Student: How does a nanobody grip a surface where oily side chains lie among charges of both signs? That is the problem posed by this site on archaeal ribonuclease P protein component 1.

Target: MTWVNIIGKEARIIESSNPNMVGIQGRIIDETKKTLIIMGRKKLVIPKDTVNLMIDGRIFYGRELLGRPVERISRGDRR

Starting nanobody: DVQLVESGGGLVQPGGSLRLSCAASESISSLRIIAWYRQGPGEQRELVAVIARSGLIEYADSVKGRFTISRDNAKNMVYLLMSNLRPEDTAVYYCNRGQDGPWGQGTQVTVSS

Modelled complex:
Amino acid sequence: MTWVNIIGKEARIIESSNPNMVGIQGRIIDETKKTLIIMGRKKLVIPKDTVNLMIDGRIFYGRELLGRPVERISRGDRR
Amino acid sequence: DVQLVESGGGLVQPGGSLRLSCAASESISSLRIIAWYRQGPGEQRELVAVIARSGLIEYADSVKGRFTISRDNAKNMVYLLMSNLRPEDTAVYYCNRGQDGPWGQGTQVTVSS
């Protein structure tokens, strides 16, 4: 399964074009086409294409999460 | 596409140490993420350690305190120093850019008395 539901999962930002975001951890509570909404100590709106994340022991390039979940599923099965 | 080649595996006794190497075909200073994974017999591949260009490092809980990931940008190398090895660390170890493939041949680590 190439698409994984990420809402509700804990995430850590492991790399970012904004160095202040590196190391931030929180629960992904929502997303838009281009952003993740992460609740840590406070609510953060994170542009998907600026970060790499660790979610549930897996690494994601944020640009791979562009689009809403339905759009990612429609793009087909990716390994 | 960057090629990453694993080496340094072998047979080692419990409690022993090995250092794995990940040699890159291009400069690693431009790669945002380099990570080590492993796949044991009959198991799914799992993340072991990750090092970001920023210097941030994360480890799987099962290896924390025993394994050390590092990078040498001048030599285009990423290393995984494994200490206090256990039989459950037996696996083929892979390095890549934190993506789900493509995977190299990997390097076999066998911890057995």

Tutor: It must cover the oily groups while accommodating their polar neighbours. All structures and binding effects here come from computation rather than measurement. Numbering runs sequentially along each chain. Replaced residues are always the nanobody's, and their contact partners the target's.

Student: The first candidate has Ile34Val in CDR1 and Gly98Ser in CDR3. Ile34 has no lasting contact, and Gly98 grazes Ile59 and Tyr61. What happens?

Tutor: Predicted binding is stronger, making this the working design. Ser98 rests against Ile59 and nanobody Ile33 reaches Tyr61, though nanobody Arg32 loses its hydrogen bonds. Closer packing may explain the gain, but neither replacement is tested alone.

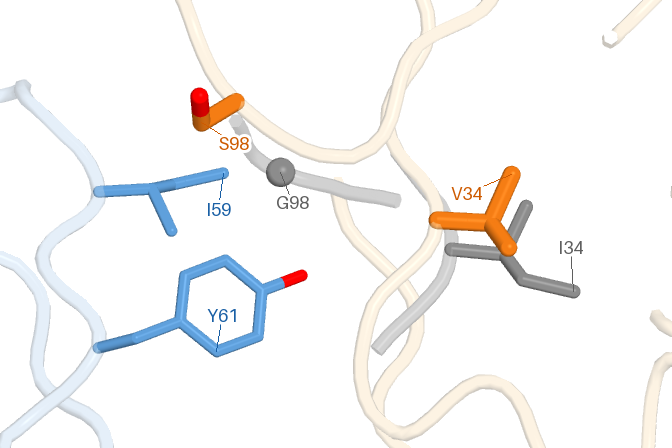
Gly98Ser and Ile34Val are shown with target Ile59 and Tyr61, old side chains in gray, new ones in orange and target residues in blue. These views use one predicted model apiece and draw its polar contacts as dashes; the description keeps to bonds found in a majority of the models.

Student: What about Arg97Asp with Asp100Asn? Arg97 lies against Tyr61, hydrogen-bonding to it through its own backbone; Asp100 touches Met1 and forms a salt bridge with Arg58.

Tutor: The predicted effect is strongly negative, and no reliable binding arrangement emerges. Reversing one charge and removing another may upset CDR3's electrostatic fit.

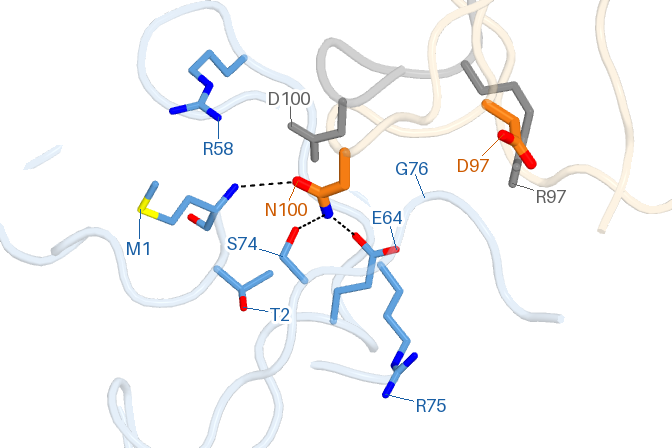
Arg97Asp and Asp100Asn appear with target Met1, Arg58 and Glu64.

Student: Next come Arg32Lys and, in CDR2, Ala52Thr. Arg32 leans on Glu15, while Ala52 only brushes Ile14 and Glu15.

Tutor: The predicted effect is positive, and both are kept. Lys32 still meets Glu15. Thr52 packs against Ile14 and Glu15 and hydrogen-bonds to Ile14's backbone. Its methyl and hydroxyl plausibly suit this mixed patch, although lysine may contribute too.

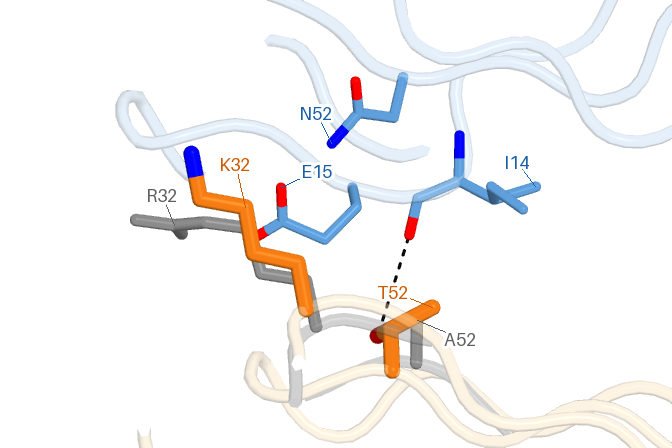
Arg32Lys and Ala52Thr are drawn with target Ile14, Glu15 and Asn52.

Student: And Ser98Gly with Gly101Ser? Ser98 contacts Ile59; Gly101 has no regular partner.

Tutor: Predicted binding is much weaker, with the placement uncertain. Moving the flexible glycine could reshape CDR3, besides removing serine's contact.

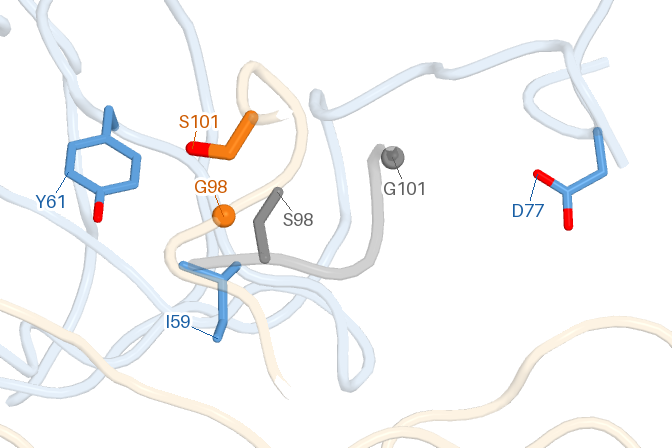
Ser98Gly and Gly101Ser appear with target Ile59, Tyr61 and Asp77.

Student: Consider Thr52Trp and Leu56Tyr. Thr52 has its contacts with Ile14 and Glu15, and Leu56 covers Ile14 and Val22.

Tutor: The pair has a large negative predicted effect and no trustworthy fit. Tryptophan may be too bulky for threonine's place, though tyrosine could share the blame.

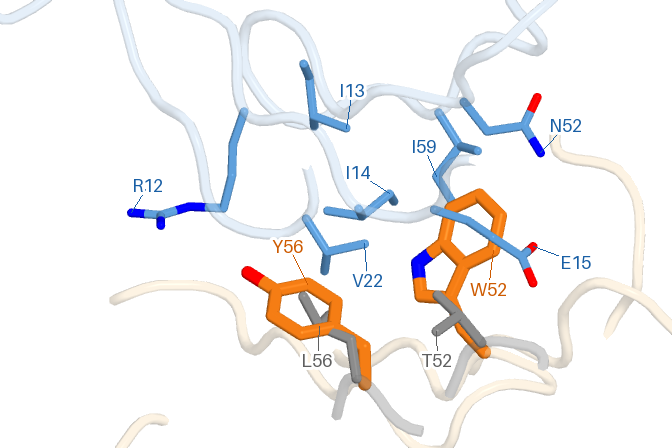
Thr52Trp and Leu56Tyr are shown with target Ile14, Glu15 and Val22.

Student: How about Thr52Leu with Arg53Ile? Thr52 holds those same partners, while Arg53 skims Glu15.

Tutor: Far weaker binding is predicted, without a dependable orientation. Losing both a hydroxyl and a positive charge probably suits the surroundings of acidic Glu15 poorly.

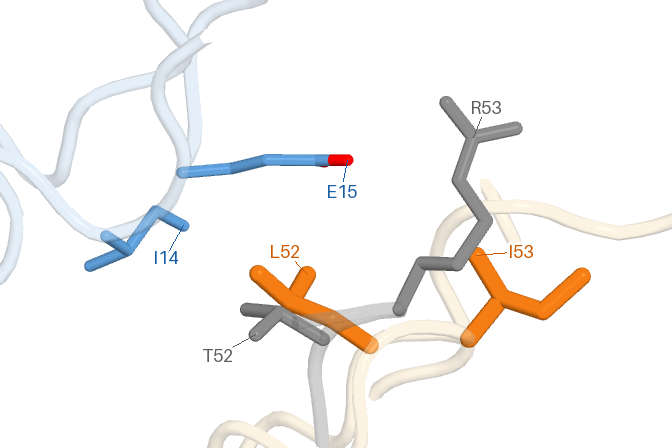
Thr52Leu and Arg53Ile appear with target Ile14 and Glu15.

Student: Take Arg97Trp and Asp100Met, where Arg97 has its backbone bond to Tyr61 and Asp100 pairs with Arg58.

Tutor: The predicted effect is heavily negative. Trp97 keeps the bond and touches Arg78 and Arg79, while Met100 meets Arg78. But the salt bridge goes, as does packing by nanobody Ser98 and Gln99. Contacts with the target's tail seem a poor exchange.

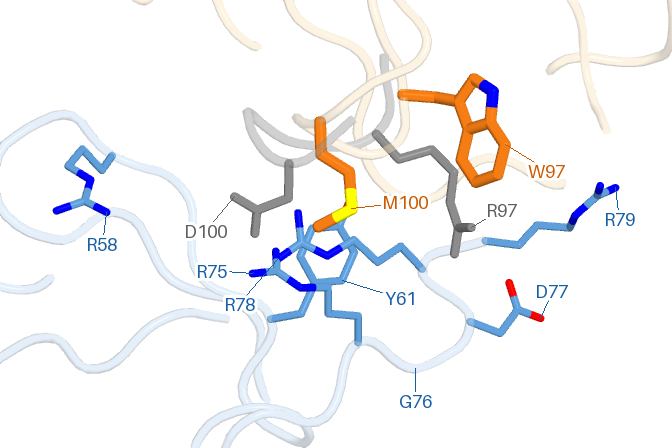
Arg97Trp and Asp100Met are drawn with target Arg58, Tyr61, Arg78 and Arg79.

Student: What of Arg53Tyr with Arg97Gly? The first arginine hardly reaches Glu15; the second makes that bond to Tyr61.

Tutor: Predicted binding becomes much weaker, and no convincing complex forms. Glycine could still make a backbone bond, so lost charge or a looser loop may matter more.

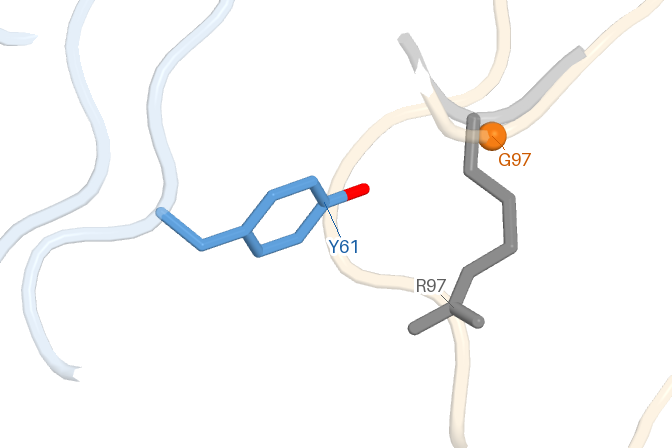
Arg97Gly is shown with target Tyr61, the variant laid onto the earlier design's pose.

Student: And Ser54Gly alone? This CDR2 serine now just grazes Ile14 and Val22.

Tutor: Predicted binding is stronger, so Gly54 joins the working design. It makes no persistent contact, leaving the gain unexplained by contacts. Glycine might let the loop turn more comfortably.

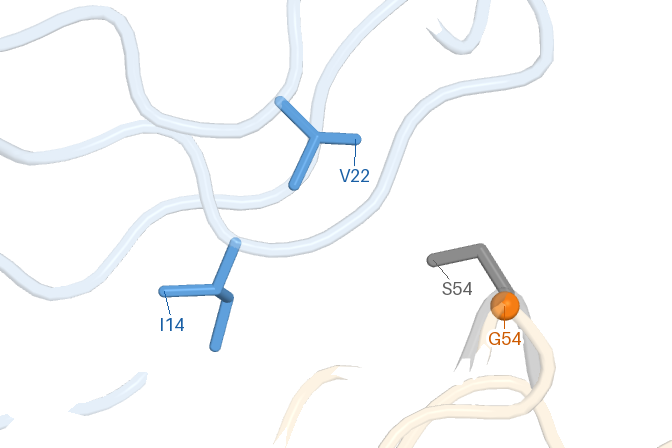
Ser54Gly appears with target Ile14 and Val22.

Student: What does Gln99Leu do? Gln99 packs against Arg58 and Ile59 and hydrogen-bonds to Ile59's backbone.

Tutor: Its predicted effect is sharply negative, with no well-defined placement. Leucine is similar in size but has no polar group, which suggests that the hydrogen bond matters.

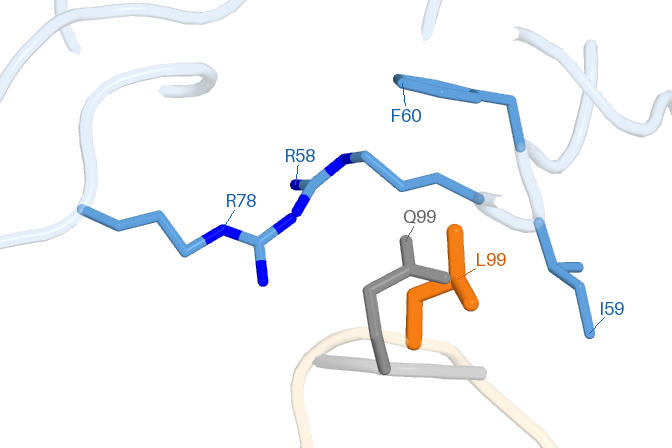
Gln99Leu is drawn with target Arg58 and Ile59, the variant laid onto the earlier design's pose.

Student: Then Glu58Tyr with Gln99Ser? Nanobody Glu58 forms a salt bridge with Arg12, and Gln99 has the contacts just described.

Tutor: Much weaker binding is predicted. Tyr58 lies on target Met54, giving up the bridge. Ser99 retains the hydrogen bond and the Arg58 contact, but both it and Ser98 lack packing on Ile59. Either the lost ion pair or the thinner coverage could be responsible.

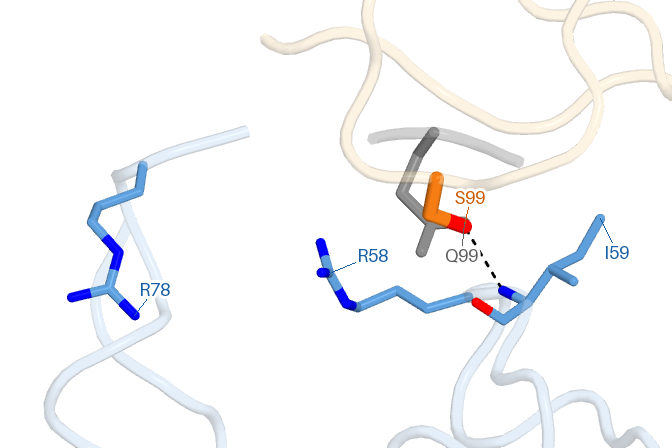
Gln99Ser appears with target Arg58, Ile59 and Arg78.

Student: How do Ile33Met and Thr52Tyr fare? Ile33 touches Ile14, Glu15, Asn52, Ile59 and Tyr61; Thr52 sits against Ile14 and Glu15.

Tutor: The predicted effect is very negative, and the model cannot place the nanobody reliably. A flexible chain and a large ring may fit poorly where two compact, branched residues sat.

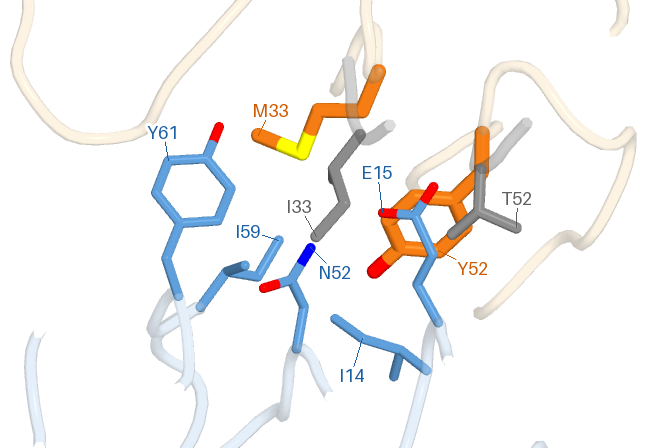
Ile33Met and Thr52Tyr are shown with target Ile14, Glu15, Asn52, Ile59 and Tyr61.

Student: Now Val50Leu and Asp100Gly. Val50, in CDR2, brushes Ile14, Met54 and Ile59. In the current model, Asp100 lies near the like charge of Glu64.

Tutor: Predicted binding is far weaker. Leu50 packs on both isoleucines, Gly100 has no stable partner, and nanobody Ile33 loses target Asn52. Leucine may crowd its neighbours, or glycine may loosen CDR3.

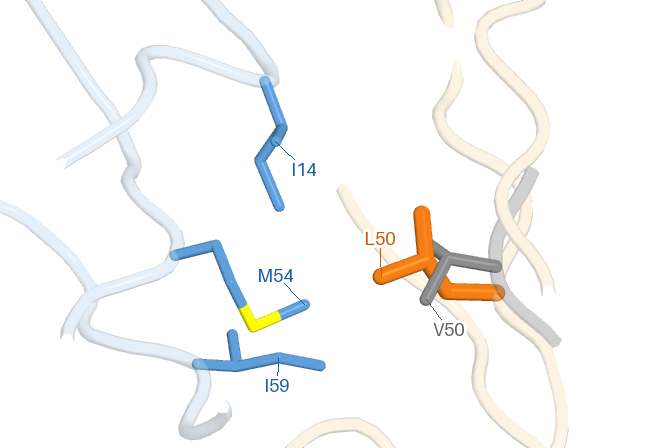
Val50Leu is drawn with target Ile14, Met54 and Ile59.

Student: What about Asp100Tyr by itself, replacing that acid near Glu64?

Tutor: A large negative effect is predicted. Tyr100 reaches Met1 and Arg78, while nanobody Ser98 loses Ile59. Despite the apparent repulsion, aspartate may support the loop's shape or complement nearby target arginines.

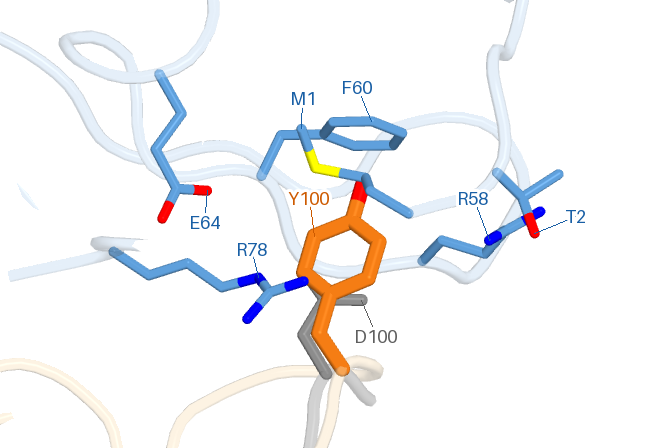
Asp100Tyr appears with target Met1, Arg58, Glu64 and Arg78.

Student: And Leu56Phe, where leucine rests on Ile14?

Tutor: Predicted binding is essentially unchanged, so leucine stays. Phe56 spans Arg12, Ile14 and Val22. There is apparently room for a ring, but wider contact brings no clear benefit.

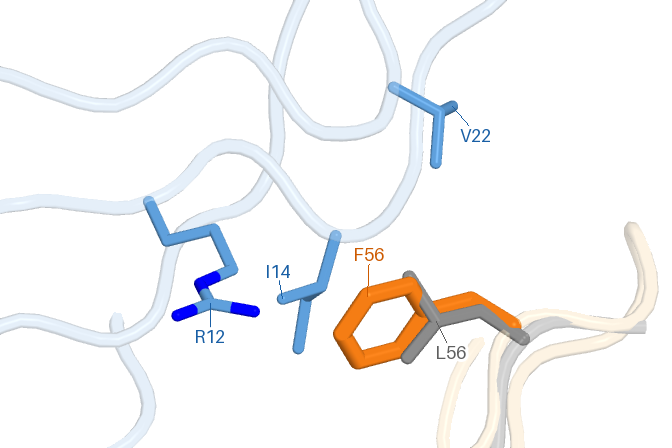
Leu56Phe is shown with target Arg12, Ile14 and Val22.

Student: What follows from Arg97Ser and Ser98Thr? The old residues bond to Tyr61 and pack on Ile59, respectively.

Tutor: Predicted binding is greatly weakened, and the arrangement is doubtful. Every candidate lacking Arg97 fares poorly, hinting that its side chain matters, but each carries a second replacement. Here threonine's extra methyl could also crowd the loop.

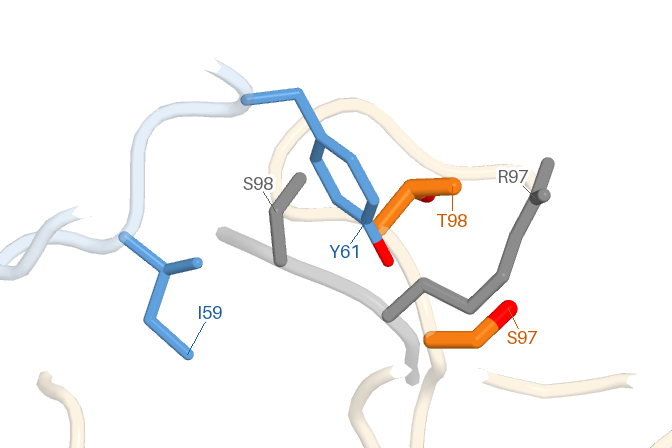
Arg97Ser and Ser98Thr appear with target Ile59 and Tyr61.

Student: Consider Lys32Tyr with Ile33His. Lys32 contacts Glu15, and Ile33 spans the patch from Ile14 to Tyr61.

Tutor: The predicted effect is strongly negative, leaving no credible binding geometry. The pair removes a positive charge beside an acid and puts a polar ring on an oily patch; either could hurt.

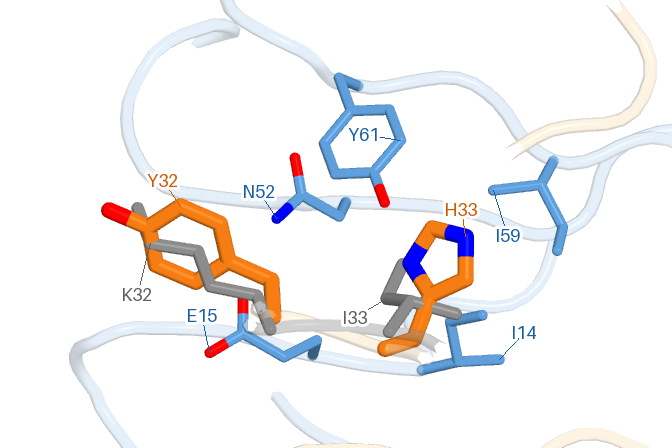
Lys32Tyr and Ile33His are drawn with target Ile14, Glu15, Ile59 and Tyr61, the variant laid onto the earlier design's pose.

Student: And Leu56Ile with Ser98Gly, where Leu56 touches Ile14 and Ser98 touches Ile59?

Tutor: Predicted binding is weaker. Ile56 covers Ile14 and Val22, and nanobody Arg53 gains a salt bridge with Glu15. However, Gly98 only skims Ile59 and Tyr61, and nanobody Gln99 loses its hydrogen bond. Serine may help position CDR3, though its role is not isolated.

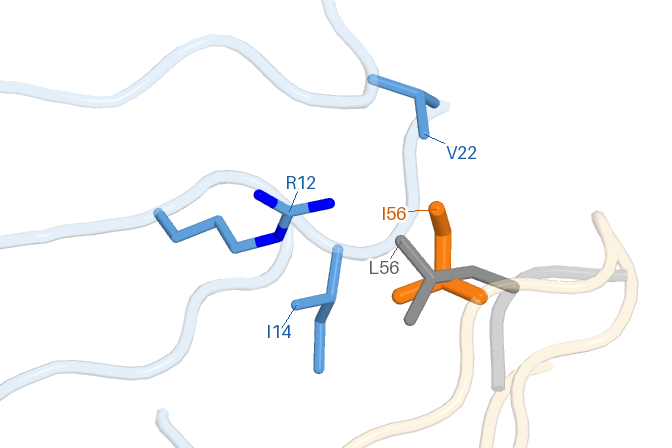
Leu56Ile appears with target Arg12, Ile14 and Val22.

Student: Which design comes out best overall?

Tutor: The one carrying Arg32Lys, Ile34Val, Ala52Thr, Ser54Gly and Gly98Ser. Its modelled interface is confident, and its predicted binding is much stronger than at the start.

Final nanobody: DVQLVESGGGLVQPGGSLRLSCAASESISSLKIVAWYRQGPGEQRELVAVITRGGLIEYADSVKGRFTISRDNAKNMVYLLMSNLRPEDTAVYYCNRSQDGPWGQGTQVTVSS

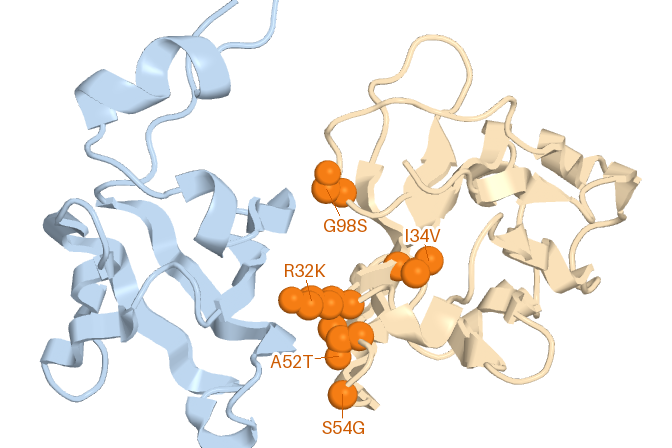
The whole final complex shows the target in pale blue and the nanobody in pale orange, with side chains that differ from the start as orange spheres.

Student: So what does this target want from a binder?

Tutor: The predictions favor compact hydrophobic coverage with well-placed polar partners. Nanobody Ile33 spans target Ile14, Ile59 and Tyr61, framework Leu47 covers target Met54, and position 56 accepts leucine or phenylalanine over target Ile14. Small residues suit nanobody positions 52, 54 and 98: threonine, glycine and serine, respectively.

Around that core, they favor keeping nanobody Lys32 beside target Glu15, Glu58 paired with target Arg12, Arg97 bonded to target Tyr61, Gln99 bonded to target Ile59's backbone, and Asp100 in CDR3.

They argue against bulk at nanobody position 52, stripping away those charges, and trading CDR3's polar residues for oily ones, even when new contacts appear. Much of this rests on paired replacements; the clearest individual warnings are Gln99Leu and Asp100Tyr.